A phenylalanine on an exposed target strand gives this site its character: the binder lays one of its own strands alongside, pairing backbone to backbone and covering the ring. The target was cobalt-precorrin 5A hydrolase from Pseudomonadota, possibly a single domain of it, and the binder was a minibinder of 85 residues. Structures and binding outcomes alike were computed by models; nothing here was measured.

Target sequence: MIQPGKITKIIIGIGCDRGTSQQTLETAIDRALRLSGHSRAAVTALATIDKKSDEPALLALSAQHRWPLHFHTAARLSEVIVPNPSETVRKHMGTPAVSEAAALVTAGVGIDNLILEKHKHRGHDGKHVTISLVATKDRDPAARNHHNQECKR

Starting binder sequence: MKKFETYVSPFIDRKDKKTGKKYREGLVIVINRLSDGKEEVHAAPVYIPENGEAFIEPFIKLHLSKEELLKLAKEYSKDKRFKLN

Co-folded model of the target and the binder:
Amino acid sequence: MIQPGKITKIIIGIGCDRGTSQQTLETAIDRALRLSGHSRAAVTALATIDKKSDEPALLALSAQHRWPLHFHTAARLSEVIVPNPSETVRKHMGTPAVSEAAALVTAGVGIDNLILEKHKHRGHDGKHVTISLVATKDRDPAARNHHNQECKR
Amino acid sequence: MKKFETYVSPFIDRKDKKTGKKYREGLVIVINRLSDGKEEVHAAPVYIPENGEAFIEPFIKLHLSKEELLKLAKEYSKDKRFKLN
Repeated sequence: MIQPGKITKIIIGIGCDRGTSQQTLETAIDRALRLSGHSRAAVTALATIDKKSDEPALLALSAQHRWPLHFHTAARLSEVIVPNPSETVRKHMGTPAVSEAAALVTAGVGIDNLILEKHKHRGHDGKHVTISLVATKDRDPAARNHHNQECKR
Repeated sequence: MKKFETYVSPFIDRKDKKTGKKYREGLVIVINRLSDGKEEVHAAPVYIPENGEAFIEPFIKLHLSKEELLKLAKEYSKDKRFKLN
């Protein structure tokens, strides 16, 4: 449970169609933040599946807001426990919870830290985006090993 | 007309001096065209470790034009210590 009055840092998990415009992503994110009572200032990172590493709009979104962008393999995401797996998963055995799983893995937390599960948005470009928000813990720096943050450098 | 352009450099094989782990490093460039016709150039390192969990650092706005960026890249390709491919 997130206590009132603390500065909550969040990670945005994104699932989107190929070719989704930056505008559609921005609108989806802004709606998700508003619904959850958070602002862009709380965001520390974006997370998604590795198959989207070449989506220009994700790169532009990351550049616009100076949010680092994390990519995870489908295999890694398939191992994550998420609430209410989509009915598509039951039928097709895909990776349907990309937005939730990517945010949870990036934050290194479990489903109790989900703020927003699956916020779905369809843009003017006809593309679909799913946004999930995960609370990270703002831990005491003395309790954290500084070297853990450099493993991908 | 596009409102932005994206570029990714060729990747270079690297080894993390602190952990000894191998990874590939590249540079991501985003060029935004502003409403006044000016362009903003943003760059960030991208890292691809052996496990495939790629990461792009926060972008930094560069104080140079698209043309200046391309000129610098051309100069790097002339330097035998730094091959782009």

That phenylalanine is the target's F71. In the starting model the binder's A54 paired with it and I56 paired with the target's L69, both from strand 5. On the same strand, the binder's E53 hydrogen-bonded to the target's H72 and T73, and F55 lay against P68 and H70. The other half of the site was a target helix with a small, greasy face, P56 to A63. Over it sat the binder's F4 and T6 (strand 1), V28 and V30 (strand 3), H42 (strand 4) and F59 (a loop). Each design below was compared with the parent, the best design up to that point.

The first design carried two swaps in binder loops, K18N and N51R. It was predicted to engage the target far less strongly than the parent did. The contacts don't explain this: in the parent, K18 had no lasting contact with the target and N51 only brushed the target's T73. The model gave no reliable pose for the variant, so there was no new interface to read. The parent was kept.

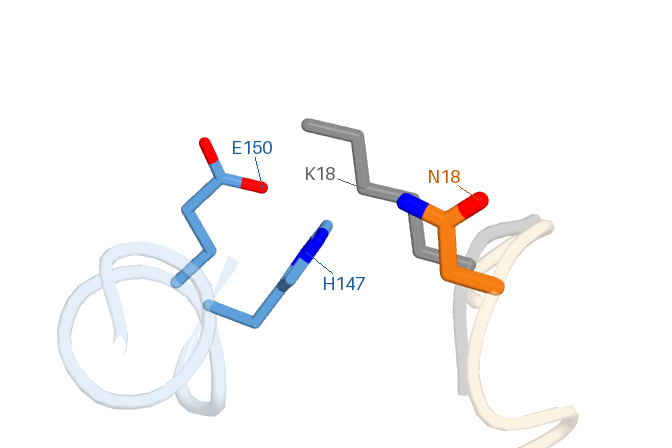
K18N, laid onto the earlier design's pose, near the target's H147 and E150; old side chain gray, new one orange, target residues blue. In every panel, a dashed line is a polar contact in that particular model; the description keeps to bonds found in a majority of the models.

The next design combined F4Y, on strand 1, with P49D, on strand 4. Binding was what was assessed, and the variant was predicted to bind more strongly than the parent, so it became the new parent. Y4 covered the same target residues as F4 had, P56, A57 and A60, and position 49 had no steady contact before or after. The contacts therefore don't show where the gain came from, and the two swaps share the credit.

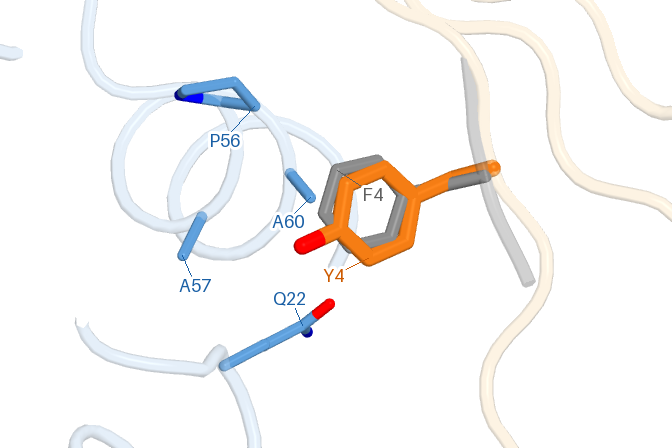
F4Y beside the target's Q22, P56, A57 and A60.

Next came N32F, on strand 3, with L64M, in a loop. Following these swaps, the complex showed improved predicted binding, and the design became the new parent. N32 had made no steady contact, whereas F32 packed against the target's A60, A63 and Q64. The binder's H42 lost its packing on A63, and position 64 stayed clear of the target throughout. The likely reason for the gain is that a large aromatic ring covered greasy helix surface that a small polar side chain had left open, though L64M was never tested apart from it.

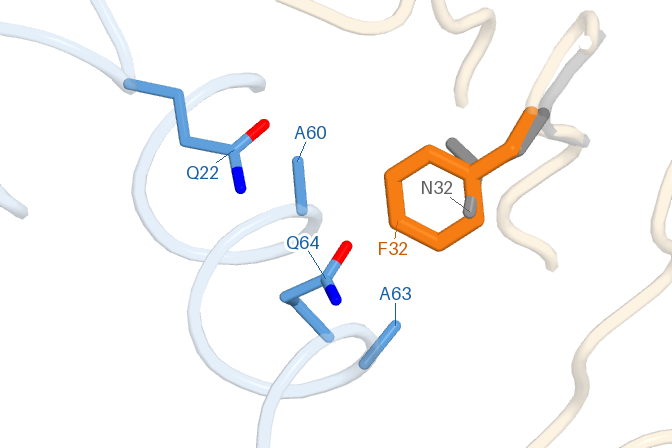
N32F beside the target's Q22, A60, A63 and Q64.

The following design paired E53Q, on strand 5, with F59Y, in the loop after it. In terms of predicted binding, it was a step backward from the parent, which stayed in place. In the parent, E53 hydrogen-bonded to the target's H72 and T73, including T73's backbone, and formed a salt bridge with R76. Q53 kept the hydrogen bonds but lost the salt bridge and the packing on H72. Y59 still packed on the target's S62 and A63, as F59 had, and the binder's K2 gained a hydrogen bond to Q64. Glutamine carries no charge to offer R76, which probably contributed to the loss.

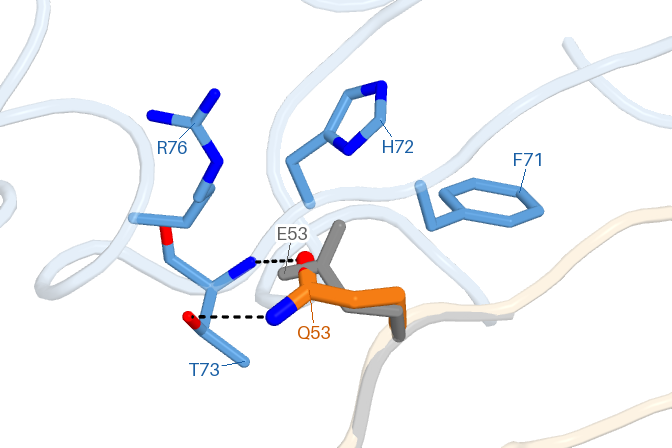
E53Q beside the target's F71, H72, T73 and R76.

V30F, on strand 3, was then tried with A54E, on strand 5. Of the two, parent and variant, the parent was predicted to be the better binder by a wide margin, and it was kept. F30 held on to the target's L59 and A60 but lost A63. E54 kept the backbone pairing and packing with F71. Around them, Y4 lost A57, T6 lost P56 and V28 lost L59. The bulkier ring at position 30 may have disturbed its neighbors, but A54E can't be cleared of blame.

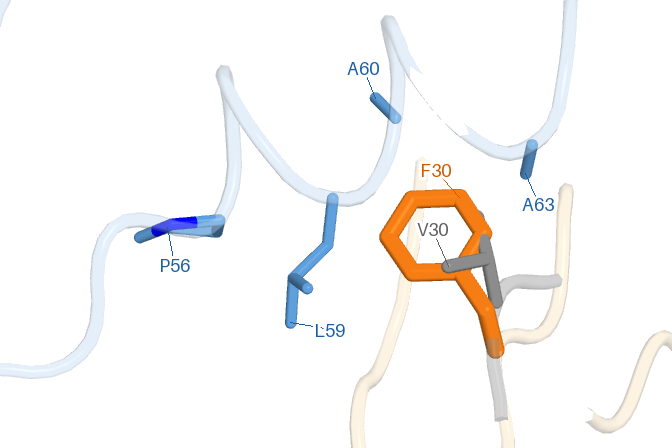
V30F beside the target's P56, L59, A60 and A63.

The next design carried E53R, on strand 5, and K61Y, in a loop. It was predicted to engage the target less strongly than the parent did, and the parent stayed. All of E53's hydrogen bonds and its salt bridge disappeared, and R53 merely grazed the target's F71 and H72. Position 61 stayed at the fringe of R66 either way. A positive side chain facing the target's positive R76 is a plausible cause.

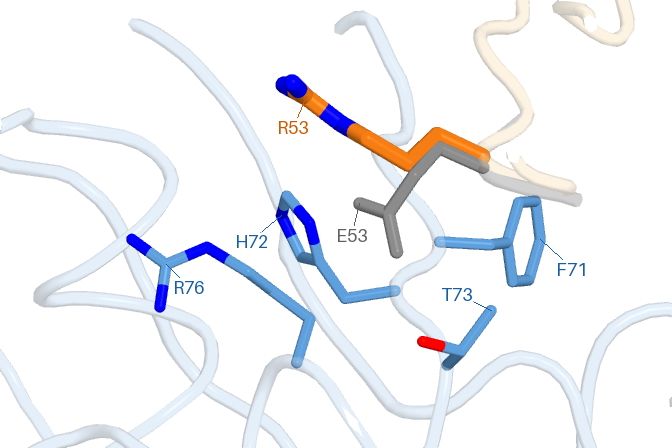
E53R beside the target's F71, H72, T73 and R76.

Then came Y4Q, on strand 1, with V30W, on strand 3. The variant was predicted to bind less strongly than the parent, which was kept. The parent's Y4 packed on the target's Q22, P56, A57 and A60; Q4 had only a hydrogen bond to Q22. W30 gained Q64 but lost L59, the whole pose shifted, T6 came away from P56, and F32 lost both A60 and A63. Glutamine has no aromatic ring to cover the greasy helix, a likely part of the loss, with the bulk of W30 a possible second part.

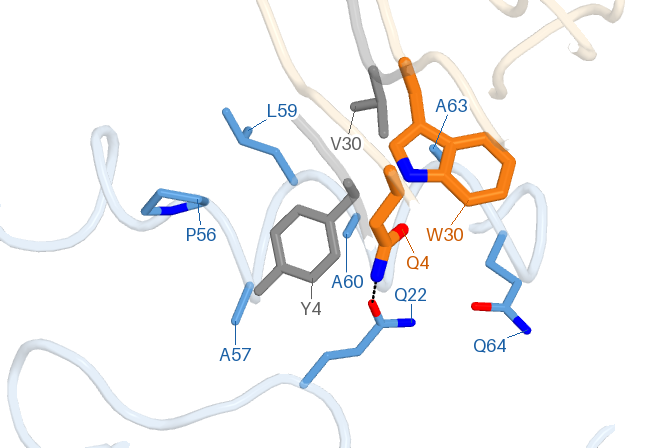
Y4Q and V30W beside the target's Q22, P56, A57, L59, A60, A63 and Q64.

F32R, on strand 3, was next, together with K61S, in a loop. Following these swaps, the complex showed impaired predicted binding, and the parent stayed. R32 gave up F32's packing on the target's A60 and A63 in exchange for hydrogen bonds to Q22 and Q64. S61 gained a hydrogen bond to R66, and H42 packed on A63. New polar contacts apparently didn't make up for the lost greasy cover.

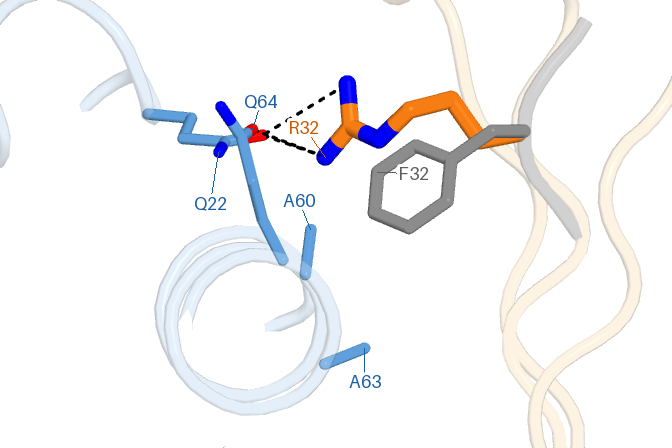
F32R beside the target's Q22, A60, A63 and Q64.

Another design paired K2F, near the start of the chain, with V28T, on strand 3. In terms of predicted binding, it was neither a gain nor a loss, and the parent was kept. K2 had only skimmed the target's Q64, and F2 had no steady contact. T28 still packed on L59, as V28 had. Threonine is close to valine in size, which may be why the swap was tolerated.

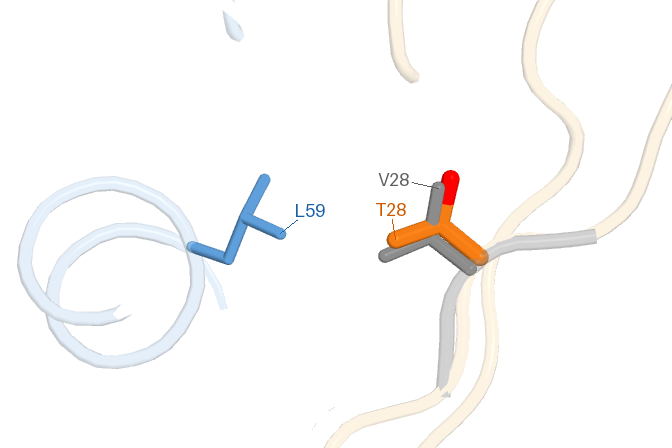
V28T beside the target's L59.

V28G, on strand 3, was then combined with F59L, in a loop. Of the two, the parent was predicted to be much the better binder, and it stayed. G28 lost the target's L59 altogether. The binder's new L59 packed on the target's L59, S62 and A63 and made a hydrogen bond to S62 through its own backbone. The pose shifted: P58 picked up R66 and W67, while Y4 lost A57, T6 lost P56 and V30 lost A63. Glycine has no side chain to cover anything, a probable part of the loss, but F59L may have mattered as well.

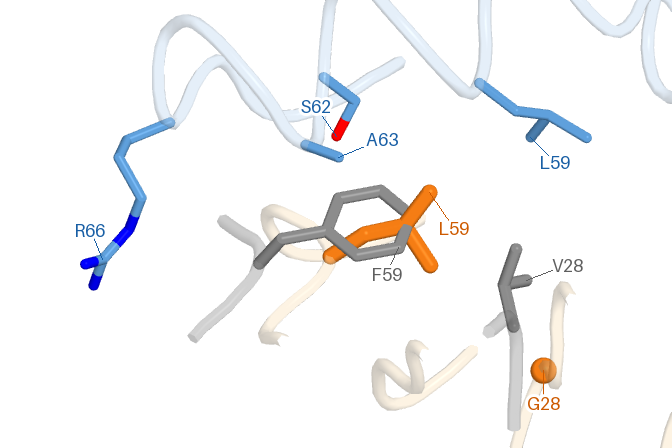
V28G and F59L beside the target's L59, S62, A63 and R66.

The next design joined M1K, at the start of the chain, to F55L, on strand 5. It was predicted to engage the target about as strongly as the parent did, so the parent was kept. M1 had packed on the target's Q22 and Q23, and K1 had no steady contact. L55 kept H70 but lost P68. Leucine is still greasy, which may be enough against H70.

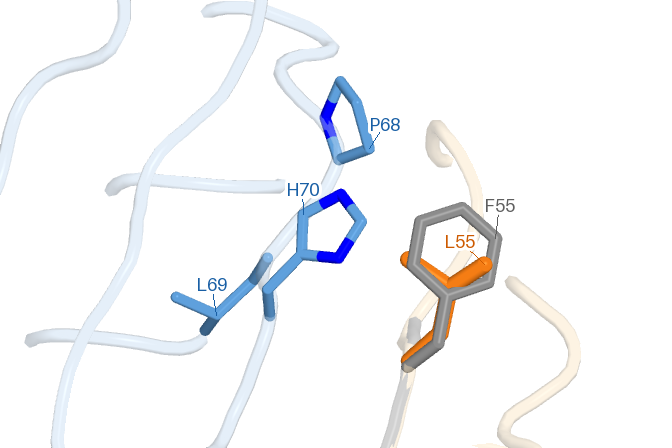
F55L beside the target's P68, L69 and H70.

F55L returned with a different partner, E57K, in the loop after strand 5. The variant was predicted to bind about as strongly as the parent, which stayed. L55 again kept the target's H70 and lost P68, and position 57 only skimmed P68 with either side chain. K2 gained a hydrogen bond to Q64. With a second partner and the same result, F55L itself looks close to neutral.

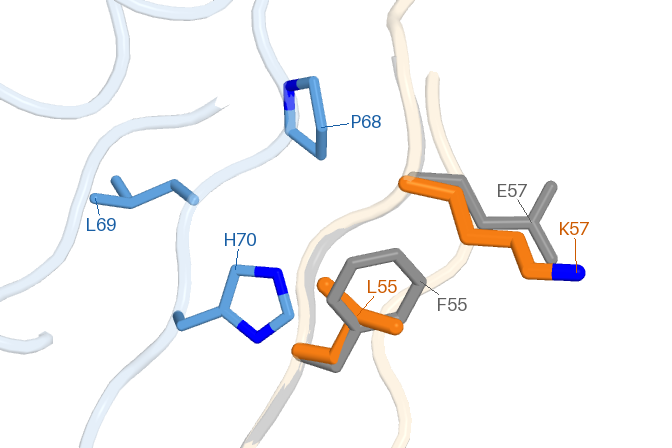
F55L and E57K beside the target's P68, L69 and H70.

M1F, at the start of the chain, was tried with F55Y, on strand 5. Following these swaps, the complex showed essentially unchanged predicted binding, and the parent was kept. F1 packed on the target's Q22 and Q23, as M1 had, and also reached E26. Y55 packed on P68 and H70 just as F55 had. Keeping an aromatic ring at 55 probably preserved that contact.

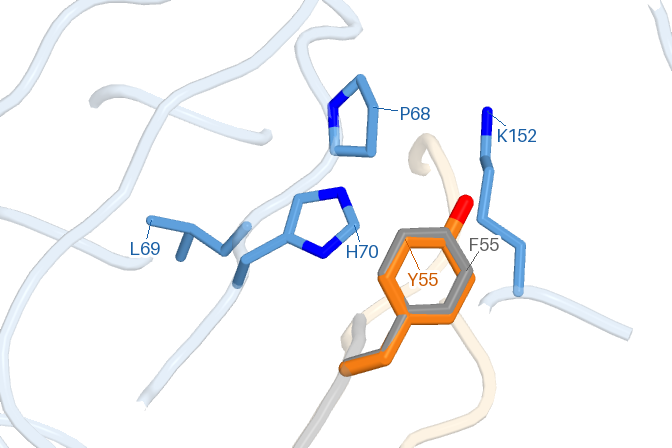
F55Y beside the target's P68, L69, H70 and K152.

The next design carried H42E, on strand 4, and F55P, in the middle of strand 5. In terms of predicted binding, it was a large step backward, and the parent stayed. In the parent, H42 hydrogen-bonded to the target's R66 and F55 packed on P68 and H70. No trustworthy pose came back for the variant, so the fate of those contacts is unknown. Proline generally sits badly inside a strand, a possible cause, but H42E was not tested separately.

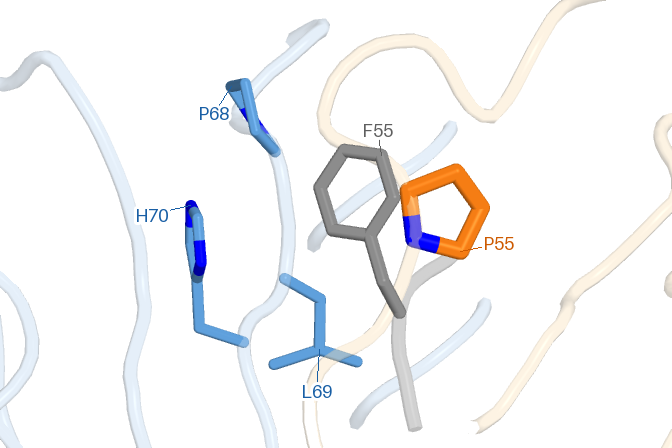
F55P beside the target's P68, L69 and H70.

F55H, on strand 5, was then paired with F59L, in a loop. Of the two, the parent was predicted to be the better binder by far, and it was kept. H55 kept the target's H70 and lost P68, just as L55 had without harm. The binder's L59 still packed on S62 and A63 and added a hydrogen bond to R66 through its own backbone, while H42 packed on A63. These contacts don't account for so large a drop.

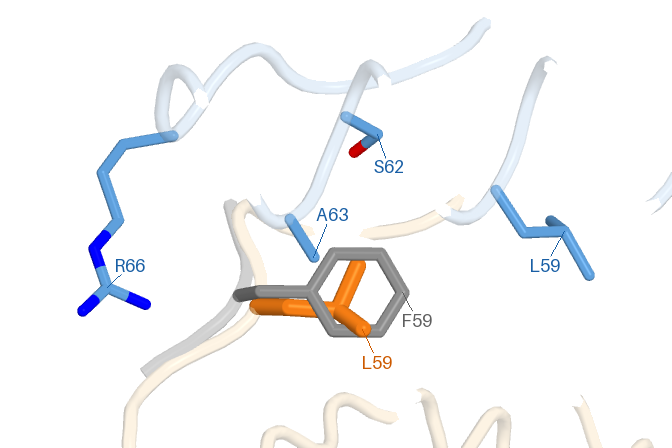
F59L beside the target's L59, S62, A63 and R66.

V28I, on strand 3, came with E53T, on strand 5. The variant was predicted to engage the target less strongly than the parent did, and the parent stayed. I28 packed on the target's L59 exactly as V28 had. T53 only brushed F71, H72 and T73, with no hydrogen bonds and no salt bridge. The short, uncharged threonine probably couldn't replace glutamate beside R76.

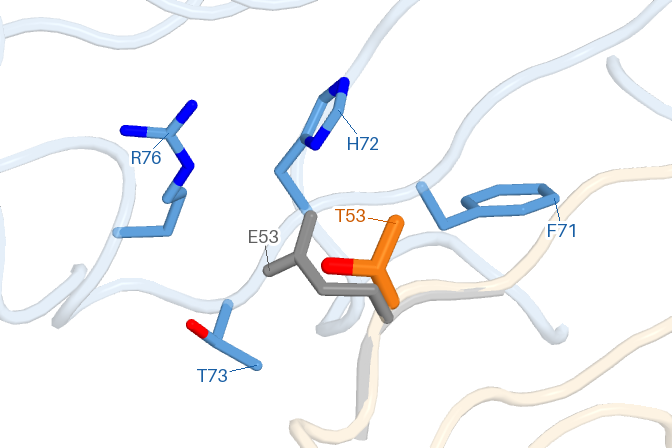
E53T beside the target's F71, H72, T73 and R76.

V30I, on strand 3, was combined with E53N, on strand 5. The variant was predicted to bind less strongly than the parent, which was kept. I30 held only the target's A60, having lost L59 and A63. N53 kept its hydrogen bond to T73's backbone and packed on R76, but lost H72 and the salt bridge. Elsewhere Y4 lost A57 and F32 lost Q64. The missing negative charge is a likely factor, with V30I a possible second one.

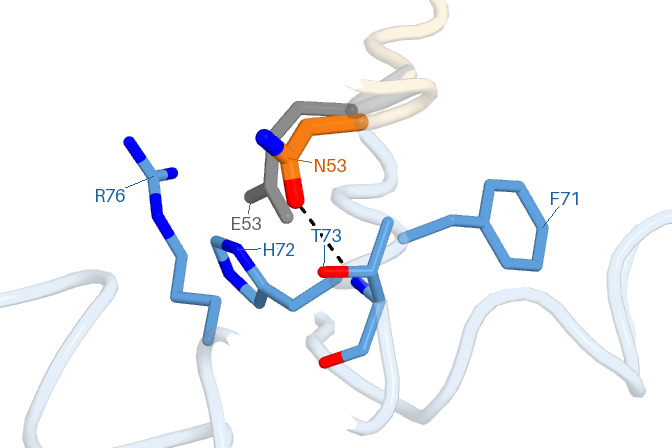
E53N beside the target's F71, H72, T73 and R76.

The next design paired M1L, at the start of the chain, with E53D, on strand 5. Following these swaps, the complex showed about the same predicted binding, and the parent stayed. L1 kept the target's Q22 and Q23 and added E26. D53 kept hydrogen bonds to H72 and to T73's backbone, though it lost R76. Aspartate keeps the negative charge, which may be why it was tolerated where neutral side chains had come with losses.

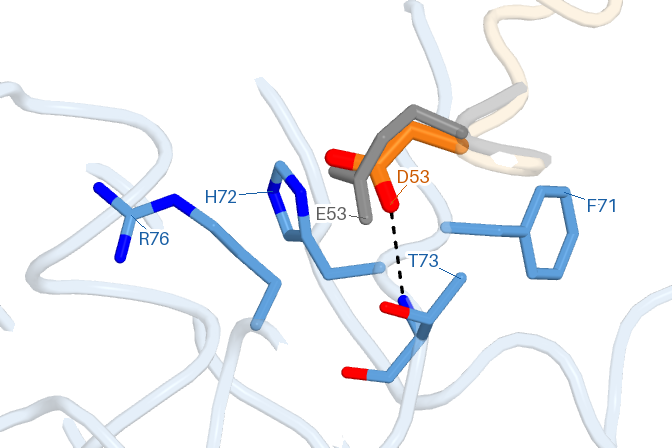
E53D beside the target's F71, H72, T73 and R76.

Y4A, on strand 1, was tried with E53R, on strand 5. In terms of predicted binding, this was a large step backward, and the parent was kept. A4 retained only a glancing touch on the target's A60, and R53 again did no more than graze F71, H72 and T73. Alanine is too small to replace the tyrosine ring, and the positive charge again faced R76; both probably contributed.

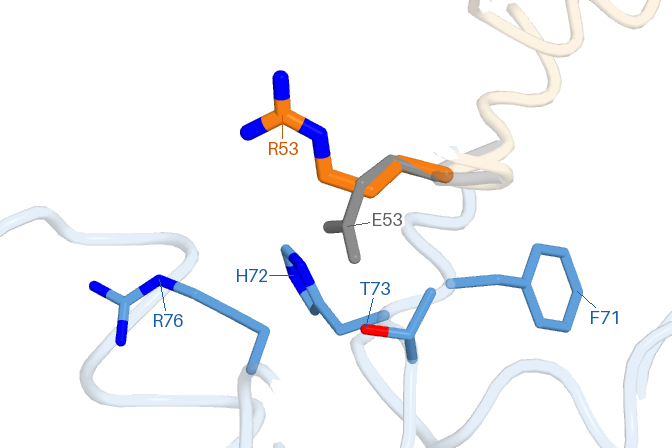
E53R beside the target's F71, H72, T73 and R76.

The best design overall was therefore the parent carrying F4Y, P49D, N32F and L64M, predicted to bind far better than the starting design. Whether it binds in reality is unknown.

Final binder sequence: MKKYETYVSPFIDRKDKKTGKKYREGLVIVIFRLSDGKEEVHAAPVYIDENGEAFIEPFIKLHMSKEELLKLAKEYSKDKRFKLN

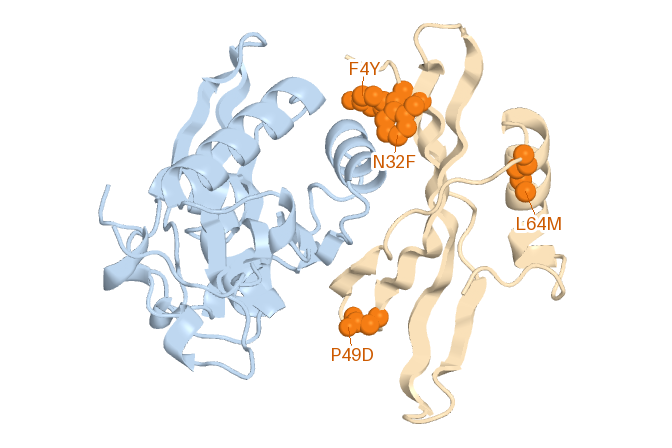
The whole final complex, target pale blue and binder pale orange, with the side chains that differ from the start as orange spheres.

What this target seems to want is a greasy cover over its helix and a negative charge beside R76. For the helix, the predictions favor an aromatic ring at binder positions 4 and 32. Y4 covers P56, A57 and A60, and F32 covers A60, A63 and Q64; glutamine or alanine at 4, and arginine at 32, all came with losses. Position 28 needs a modest side chain against the target's L59: threonine was tolerated with K2F, while glycine appeared in a much weaker design. Valine is the safest choice at 30, since phenylalanine, tryptophan and isoleucine each lost contacts in weaker designs, though always with another swap present.

At position 53, the predictions favor an acid. Glutamate reaches H72, T73 and R76, and aspartate held level, whereas glutamine, asparagine, threonine and arginine all came in weaker designs. Beside it, A54 and I56 pair with the backbone of F71 and L69, a pairing worth protecting. Position 55 accepts phenylalanine, tyrosine or leucine against H70; proline and histidine are best avoided, though their partners may share the blame. Phenylalanine is the cautious choice at 59, because leucine appeared only in much weaker designs, both times with a second suspect swap. Position 1 looks forgiving. The loop swaps K18N and N51R are a warning that residues with little or no contact can still come with a large predicted loss.